# A minibinder on the surface of Immunity protein 27

Let's begin with the starting design and how it sat. It was an 84-residue minibinder, and its target was Immunity protein 27 of a polymorphic toxin system from Sphingomonadales, possibly just one domain of it.

Target sequence: MMDPLLPHEIELTGKWIALDGDVQGDAVCERIDYLTEILDVVQDHPQAGGWRRLFRDPADGRYWELTYPQAELHAGGPPALRWISDDEMKQEYGFSG

Starting binder sequence: MGFIKNLIRGILKQSEKNLKLGRPPISKGFIDLIAEYSDDPEAIKRLRERHEEVKHIPLISPEGKKKQEEFYKEIKPVAEKILQ

Co-folded model of the target and the binder:
């Protein structure tokens, strides 16, 4: 069972790990996958398409962005989920809650 | 080379997971990887053109998802030929 986002969390950054000659996501990747299925999808970034995606946490109304900090890597690299401020959300997505 | 083939297999597996999660399945880095090992430069040219066409389209829409699924179906056989 994965935990919901905690009040003091601001960034979750996944990593790829090697295990017995296989490459797989770490526990943070698994948690990000879970979270992106329970958070409310708001929209994809107007210029980045699906490579940046805005979510809203229905539990407390915080906004989060799914990104791929190493997107040039194989399969887009591991994901990251980061809190996004109201100002940045308005600037990047044109959205104001 | 065995580790390159295992890498490509792993990337294809991750790409399918990304599609199920509504995420972009194909990165530029994967196209660059298969371009290094492919013997079909016309196929690589078409894949790069397709990537440029779809990379900015929102995936949360059914149309965006369909275009990315079609792109995955185009790149998969090219990548699998390297695995032979």
């Amino acid at each position: 069972m994965m935990d919901p986002l905690l009040p003091h969390e601001i960034e979750l950054t996944g990593k790829w790990i090697a295990l017995d000659g296989d490459v797989q996501g770490d526990a943070v990747c698994e948690r990000i996958d879970y979270l992106t299925e329970i958070l409310d999808v708001v929209q994809d970034h107007p210029q980045a398409g699906g490579w940046r995606r805005l979510f809203r946490d229905p539990a407390d109304g915080r906004y989060w962005e799914l990104t791929y900090p190493q997107a040039e890597l194989h399969a887009g690299g591991p994901p990251a989920l980061r809190w996004i401020s109201d100002d940045e959300m308005k600037q990047e997505y044109g959205f104001s809650g | 080379m065995g580790f390159i083939k295992n890498l490509i297999r792993g990337i294809l597996k991750q790409s399918e997971k990304n599609l199920k999660l509504g995420r972009p399945p194909i990165s530029k880095g994967f196209i660059d990887l298969i371009a290094e090992y492919s013997d079909d430069p016309e196929a690589i040219k078409r894949l790069r053109e397709r990537h440029e066409e779809v990379k900015h389209i929102p995936l949360i829409s059914p149309e965006g998802k369909k275009k990315q699924e079609e792109f995955y179906k185009e790149i998969k056989p090219v990548a699998e030929k390297i695995l032979q």

Every structure and binding outcome you will meet here was computed, and none was measured.

The binder's first helix laid L7, I11 and Q14 across a patch formed by the target's W16, H74 and A75, while its K17 made a salt bridge to target D33. In the loop that followed, binder R23 reached target D33 and T36, P24 rested on target G50 and W51, and S27 hydrogen-bonded to the target backbone at L73, A75 and G76. In a later binder loop, H56 bonded to the backbone of target Q47, and I60 sat against target V41, Q43, D44 and R53.

Each step changed the running best, which at first was this design.

## The first helix and the loop at H56

In the presence of I11→L, predicted binding to the target appeared unaffected. Isoleucine had touched target H74 and A75; leucine kept A75 and exchanged H74 for W16, while binder S27 lost some of its backbone hydrogen bonds. The patch seemed to accept either branching pattern, and the starting design stayed in place.

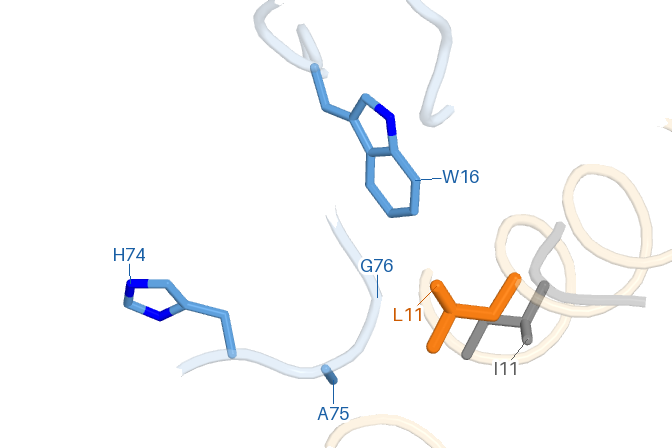
I11→L beside target W16, H74 and A75, with the old side chain in gray, the new one in orange and target residues in blue. Here and below, any dashes link polar atoms that lie close in one sampled model; a bond that most other predictions lack is treated as absent in the text.

Carrying Q14→R and H56→N together, the binder was predicted to bind like the running best. Arginine kept the glutamine's contacts with target W16 and A75 and added a hydrogen bond to the backbone of V23. Asparagine gave up the histidine's bond to target Q47, lying against Q47 and A48 instead. A gain may have offset a loss, but we could not separate them, and neither change was kept.

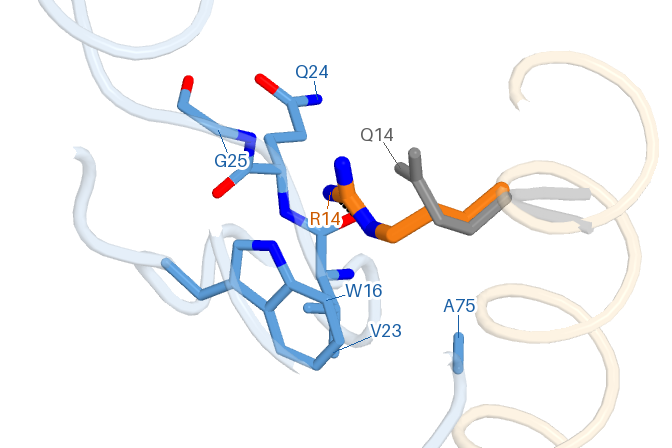
Q14→R near target W16, V23 and A75.

After I11→M, computed binding of the target remained comparable. The flexible methionine held on to target A75 but let go of H74, which suggested that touching H74 from this position was dispensable. Isoleucine stayed.

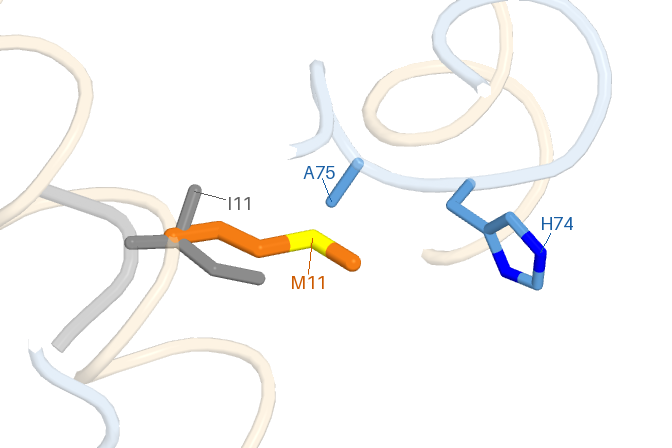
I11→M beside target H74 and A75.

For the H56→Q variant, the predicted affinity declined. Glutamine can donate a hydrogen bond, yet it did not take over the histidine's bond to target Q47 and found no lasting partner. Asparagine had lost that bond too but had still touched the target, so losing contact altogether may have been the cost here.

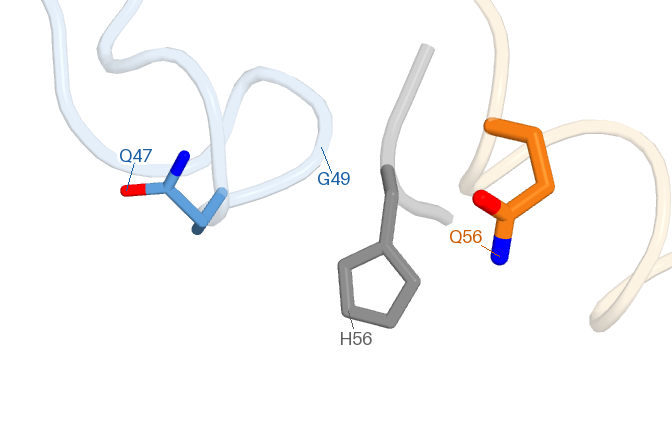
H56→Q near target Q47 and G49.

## The loop from R23 to S27

With R23→I, modelled binding appeared greatly diminished. Arginine had supplied a salt bridge to target D33 and a hydrogen bond to T36, and a short hydrocarbon side chain could offer neither. The complex had no reliable placement, so I can only infer that these polar contacts had been anchoring the loop.

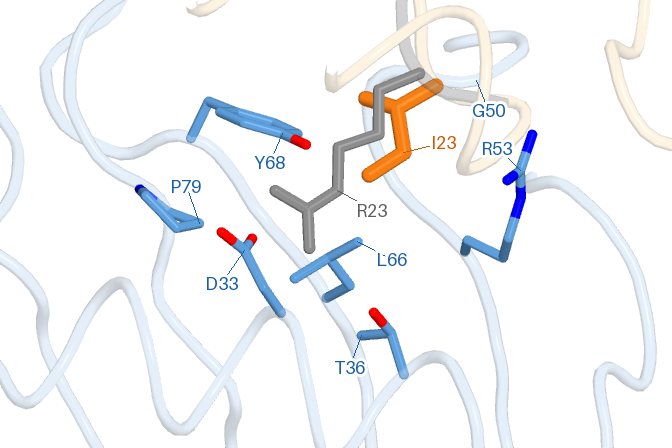
R23→I among target D33, T36, R53 and L66.

Carrying P24→Y, the binder was expected to bind worse than the running best. Proline had fitted its compact ring against target G50 and W51, whereas the tyrosine variant could not be positioned with confidence. The large aromatic ring may have needed more room, though there were no dependable contacts to show it.

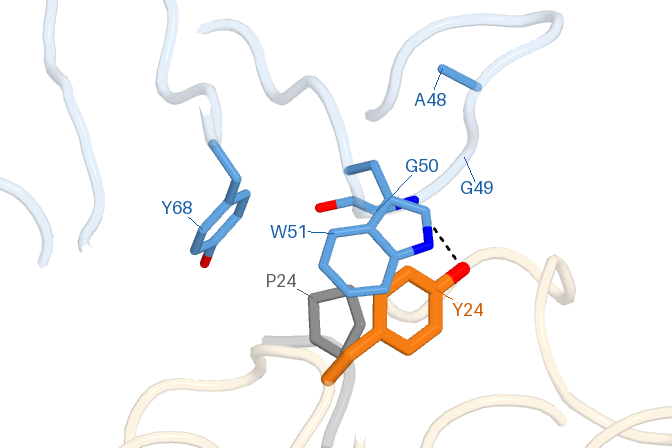
P24→Y near target G50, W51 and Y68.

After the paired changes R23→A and S27→A, predicted binding deteriorated sharply. The alanines removed both the charge that met target D33 and the hydroxyl beside the target's L73 to G76 backbone, and the binding geometry became uncertain. Since replacing R23 alone had already been very costly, this step could not establish how much S27 mattered.

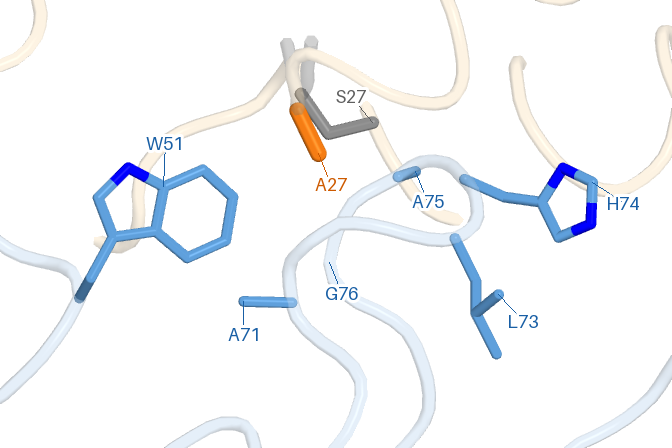
S27→A near target L73, A75 and G76.

## The binder loops facing D44 and W51

For the P58→M variant, the computed affinity held steady. Proline had only grazed target D44 and G49. Methionine lay against D44 and P46, while binder H56 traded its bond to Q47 for contact with A48. The extra nonpolar surface brought no clear benefit next to a charged aspartate, and it was not kept.

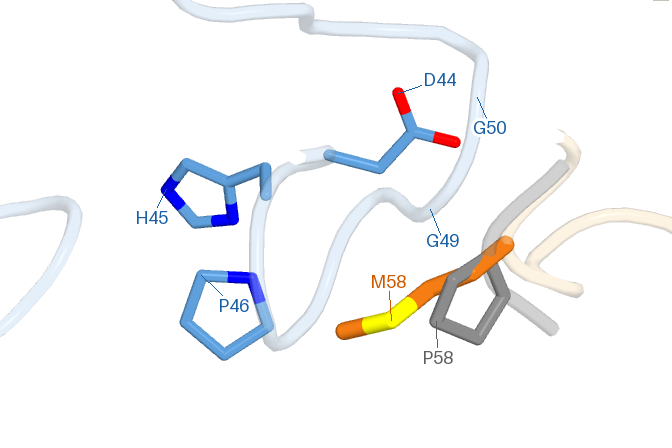
P58→M beside target D44, P46 and G49.

In the presence of P24→F, predicted binding appeared diminished. As with tyrosine, the proline's seat on target G50 and W51 gave way to an uncertain pose. Phenylalanine has no hydroxyl, so the rigid, bulky ring the two share was the likelier problem.

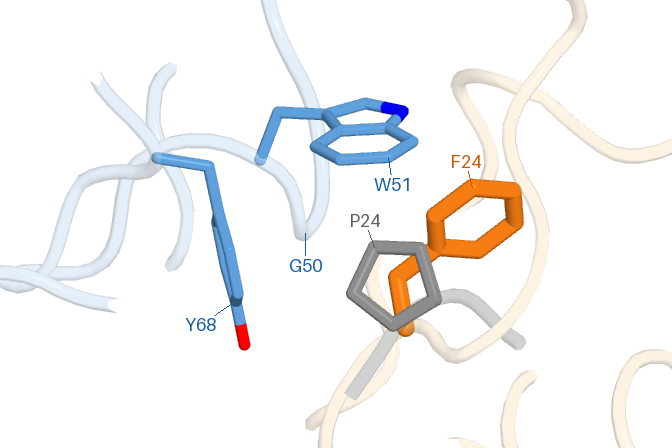
P24→F near target G50, W51 and Y68.

Carrying P58→S, the binder was predicted to bind better than the running best. Where proline had hardly reached target D44, serine both touched it and hydrogen-bonded to it. A small hydroxyl suits a carboxylate, which may explain why serine helped where methionine had not. Binder K55 also gained a backbone bond to target W51, although binder S27, H56 and L59 each lost a hydrogen bond. This became the running best.

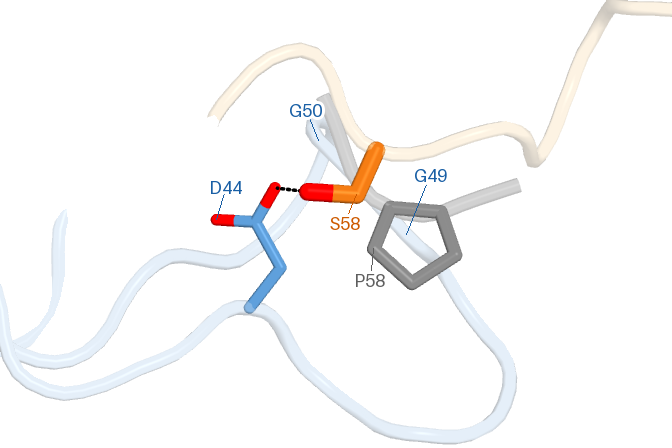
P58→S beside target D44, G49 and G50.

Modelled binding after I26→V remained comparable. Both side chains merely brushed target W51, so trimming a carbon altered little directly. Binder S27 and H56 recovered their bonds to target G76 and Q47 without a clear gain, and isoleucine stayed.

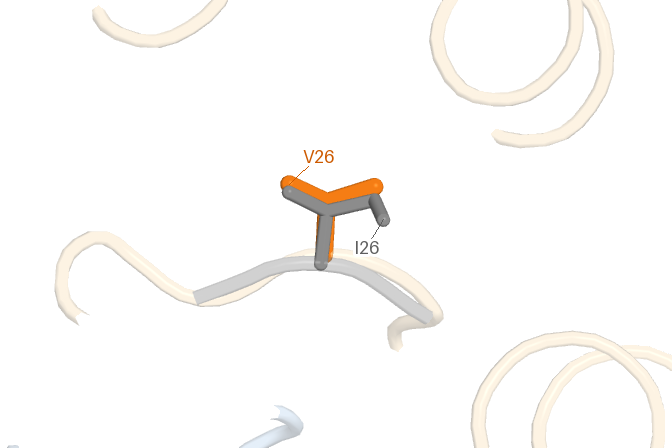
I26→V, with no target residue close enough to be drawn.

For the I60→L variant, the predicted affinity improved. In the running best, isoleucine had touched target V41, Q43 and D44; leucine kept these and reached R53 as well. Branching farther from the backbone probably fitted it better against the valine and the carbon stretches of its polar neighbours. The first helix also shifted its contacts, with binder L7 moving from target H74 to V23. Leucine was carried forward alongside S58.

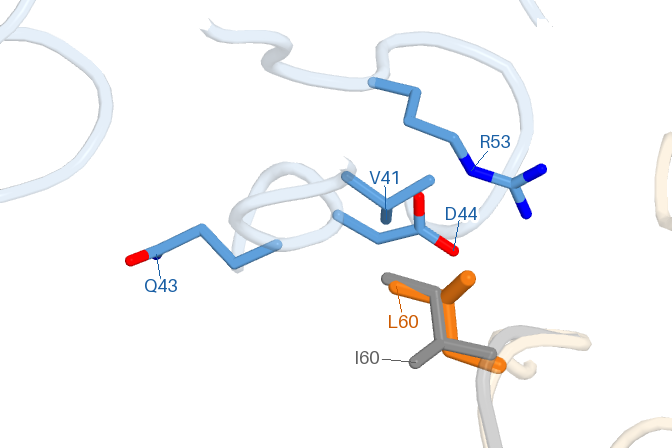
I60→L against target V41, Q43, D44 and R53.

With P24→M, computed binding appeared unaffected. Methionine rested on target G50 and W51 just as proline had, so proline's ring was apparently not essential. A flexible chain could presumably adapt where the aromatics could not. With nothing gained, proline stayed.

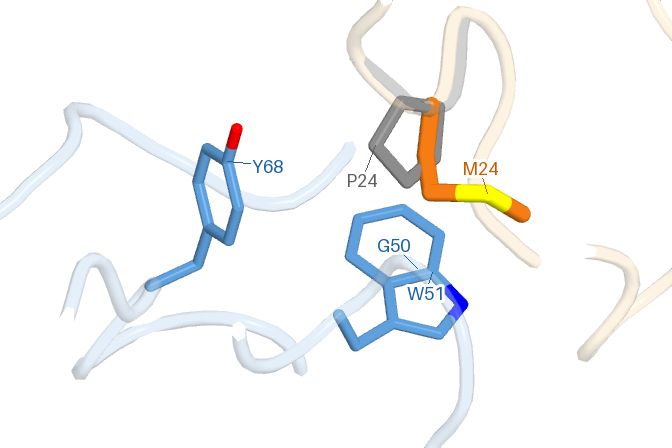
P24→M near target G50, W51 and Y68.

## The patch around V41, and the helix facing W16

Carrying L60→F, the binder was predicted to bind far worse than the running best. Leucine's fit against target V41, Q43, D44 and R53 was replaced by a complex with no trustworthy arrangement. Hydrophobicity was evidently not enough, and I would suspect the ring was too broad for the site.

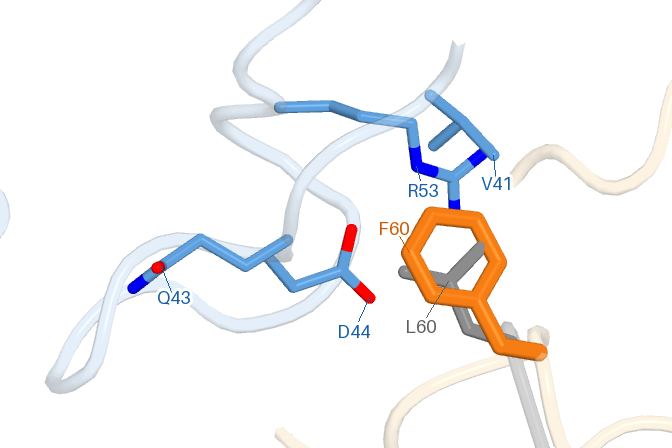
L60→F near target V41, Q43, D44 and R53.

After L60→V, modelled binding deteriorated. The shorter valine still touched target V41 and D44 but no longer met Q43 or R53, and contacts along the first helix rearranged. Valine seemed to underfill the site, so leucine remained.

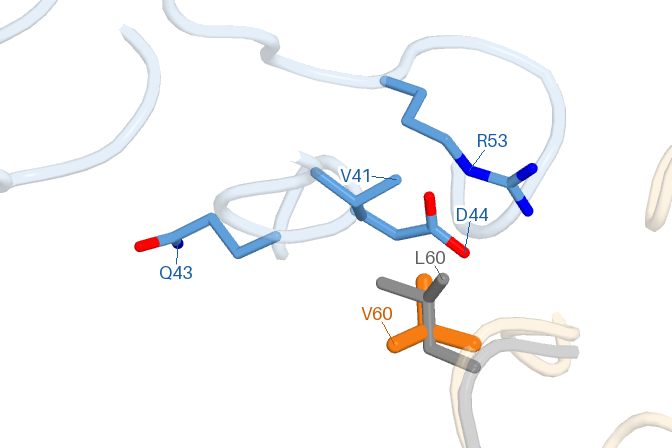
L60→V beside target V41, Q43, D44 and R53.

For the variant combining Q14→R and L59→P, the predicted affinity improved. Glutamine had by now only skimmed target W16; arginine lay against it and formed a salt bridge to D33. Proline, like leucine before it, made only glancing contact near target D44 and R53, though it may have stiffened the loop. Binder S27 and G29 also gained hydrogen bonds to the backbone of target A71.

The salt bridge was a tempting explanation, but neither change was tested alone, and the earlier pair containing Q14→R had shown neither that bridge nor a gain. Both changes joined the running best.

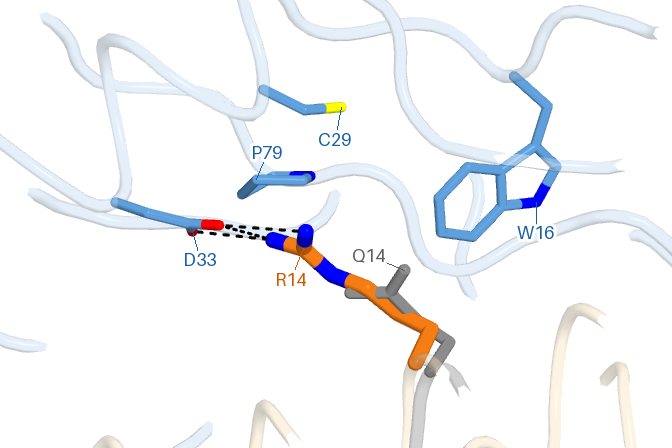
Q14→R near target W16, C29 and D33.

In the presence of L60→W, predicted binding appeared greatly diminished. Tryptophan kept the leucine's contacts with target V41 and R53 but lost Q43 and D44. Farther away, the binder's bonds to target A71 and W51 disappeared, as though the large ring had disturbed how the whole binder sat.

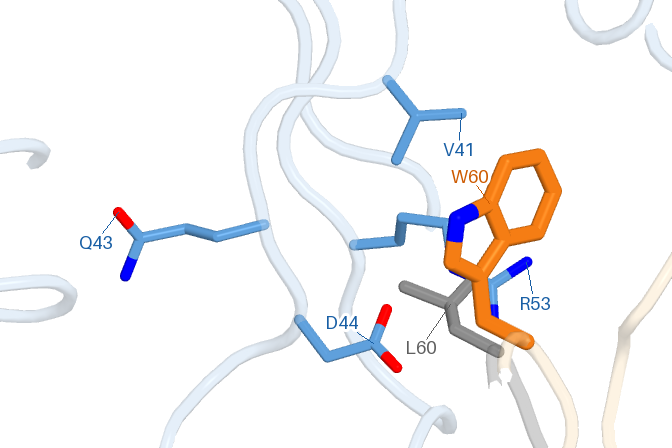
L60→W beside target V41, Q43, D44 and R53.

## The target backbone at A75 and Q47

Carrying I11→H, the binder was expected to bind worse than the running best. Isoleucine had touched only target A75, whereas histidine met W16, H74 and A75 and hydrogen-bonded to the backbone of H74 and A75. So a richer local interface did not mean a better design. The contacts with target A71 were lost, and burying a polar ring where aliphatic chains had been tolerated may also have carried a cost.

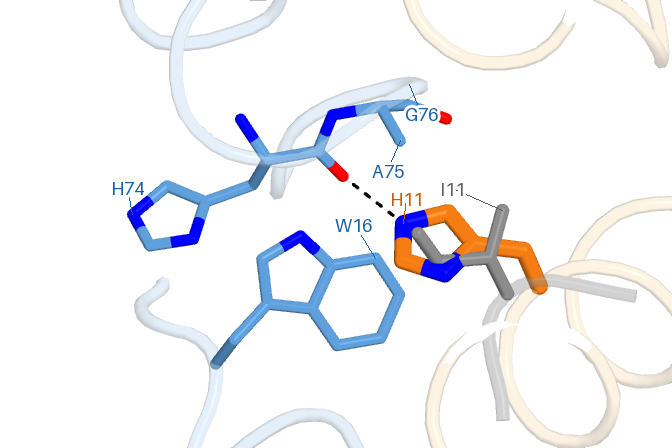
I11→H beside target W16, H74 and A75.

Computed binding after H56→L deteriorated. Leucine touched target A48 but could not make the histidine's hydrogen bond to Q47, and the A71 contacts vanished here too. That bond had been lost in earlier steps without a penalty, so it was unlikely to be the whole explanation. Histidine stayed.

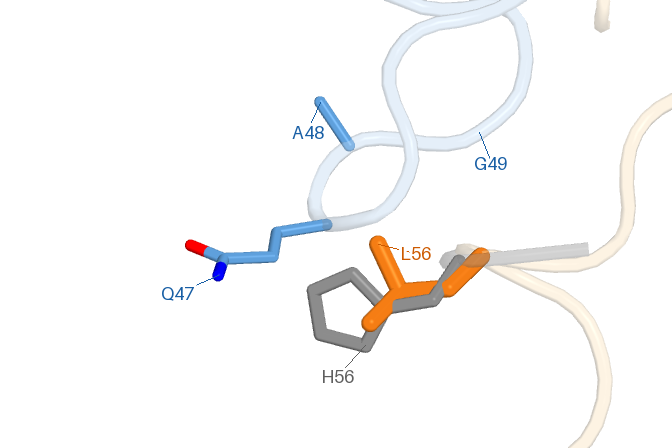
H56→L near target Q47, A48 and G49.

## The whole interface

The best design overall carried Q14→R, P58→S, L59→P and I60→L. Its predicted binding was far better than that of the starting design, and its interface was modelled with confidence.

Final binder sequence: MGFIKNLIRGILKRSEKNLKLGRPPISKGFIDLIAEYSDDPEAIKRLRERHEEVKHISPLSPEGKKKQEEFYKEIKPVAEKILQ

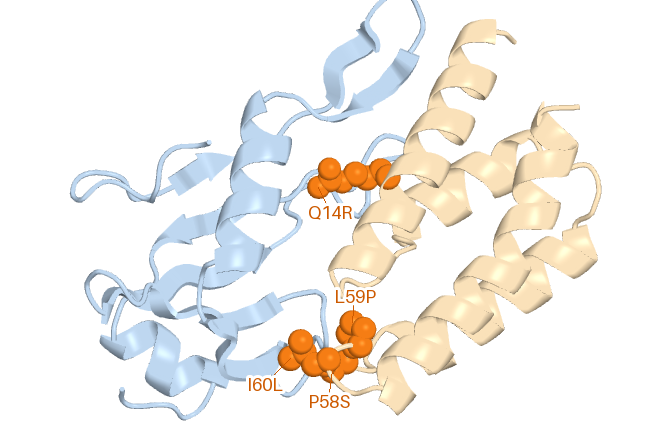
The final complex, with the target in pale blue, the binder in pale orange and the side chains that differ from the start as orange spheres.

So what did this target want? The predictions favored positive charge around target D33. Binder R23, which also bonded to T36, was the best-supported anchor, with K17 and R14 bridging to the same aspartate. R14 earned its place only in company with P59.

Around target D44, they favored a small hydrogen-bond donor at binder position 58 and a medium aliphatic side chain at 60, lying on target V41, Q43, D44 and R53. Leucine did best there, ahead of isoleucine and valine. Histidine was preferred to glutamine or leucine at binder position 56, beside target Q47.

Elsewhere there was latitude: isoleucine, leucine or methionine at binder position 11 by target A75, proline or methionine at 24 on target G50 and W51, and isoleucine or valine at 26. What the predictions argued against was removing R23, putting histidine at 11, or placing aromatic rings at 24 and, above all, at 60.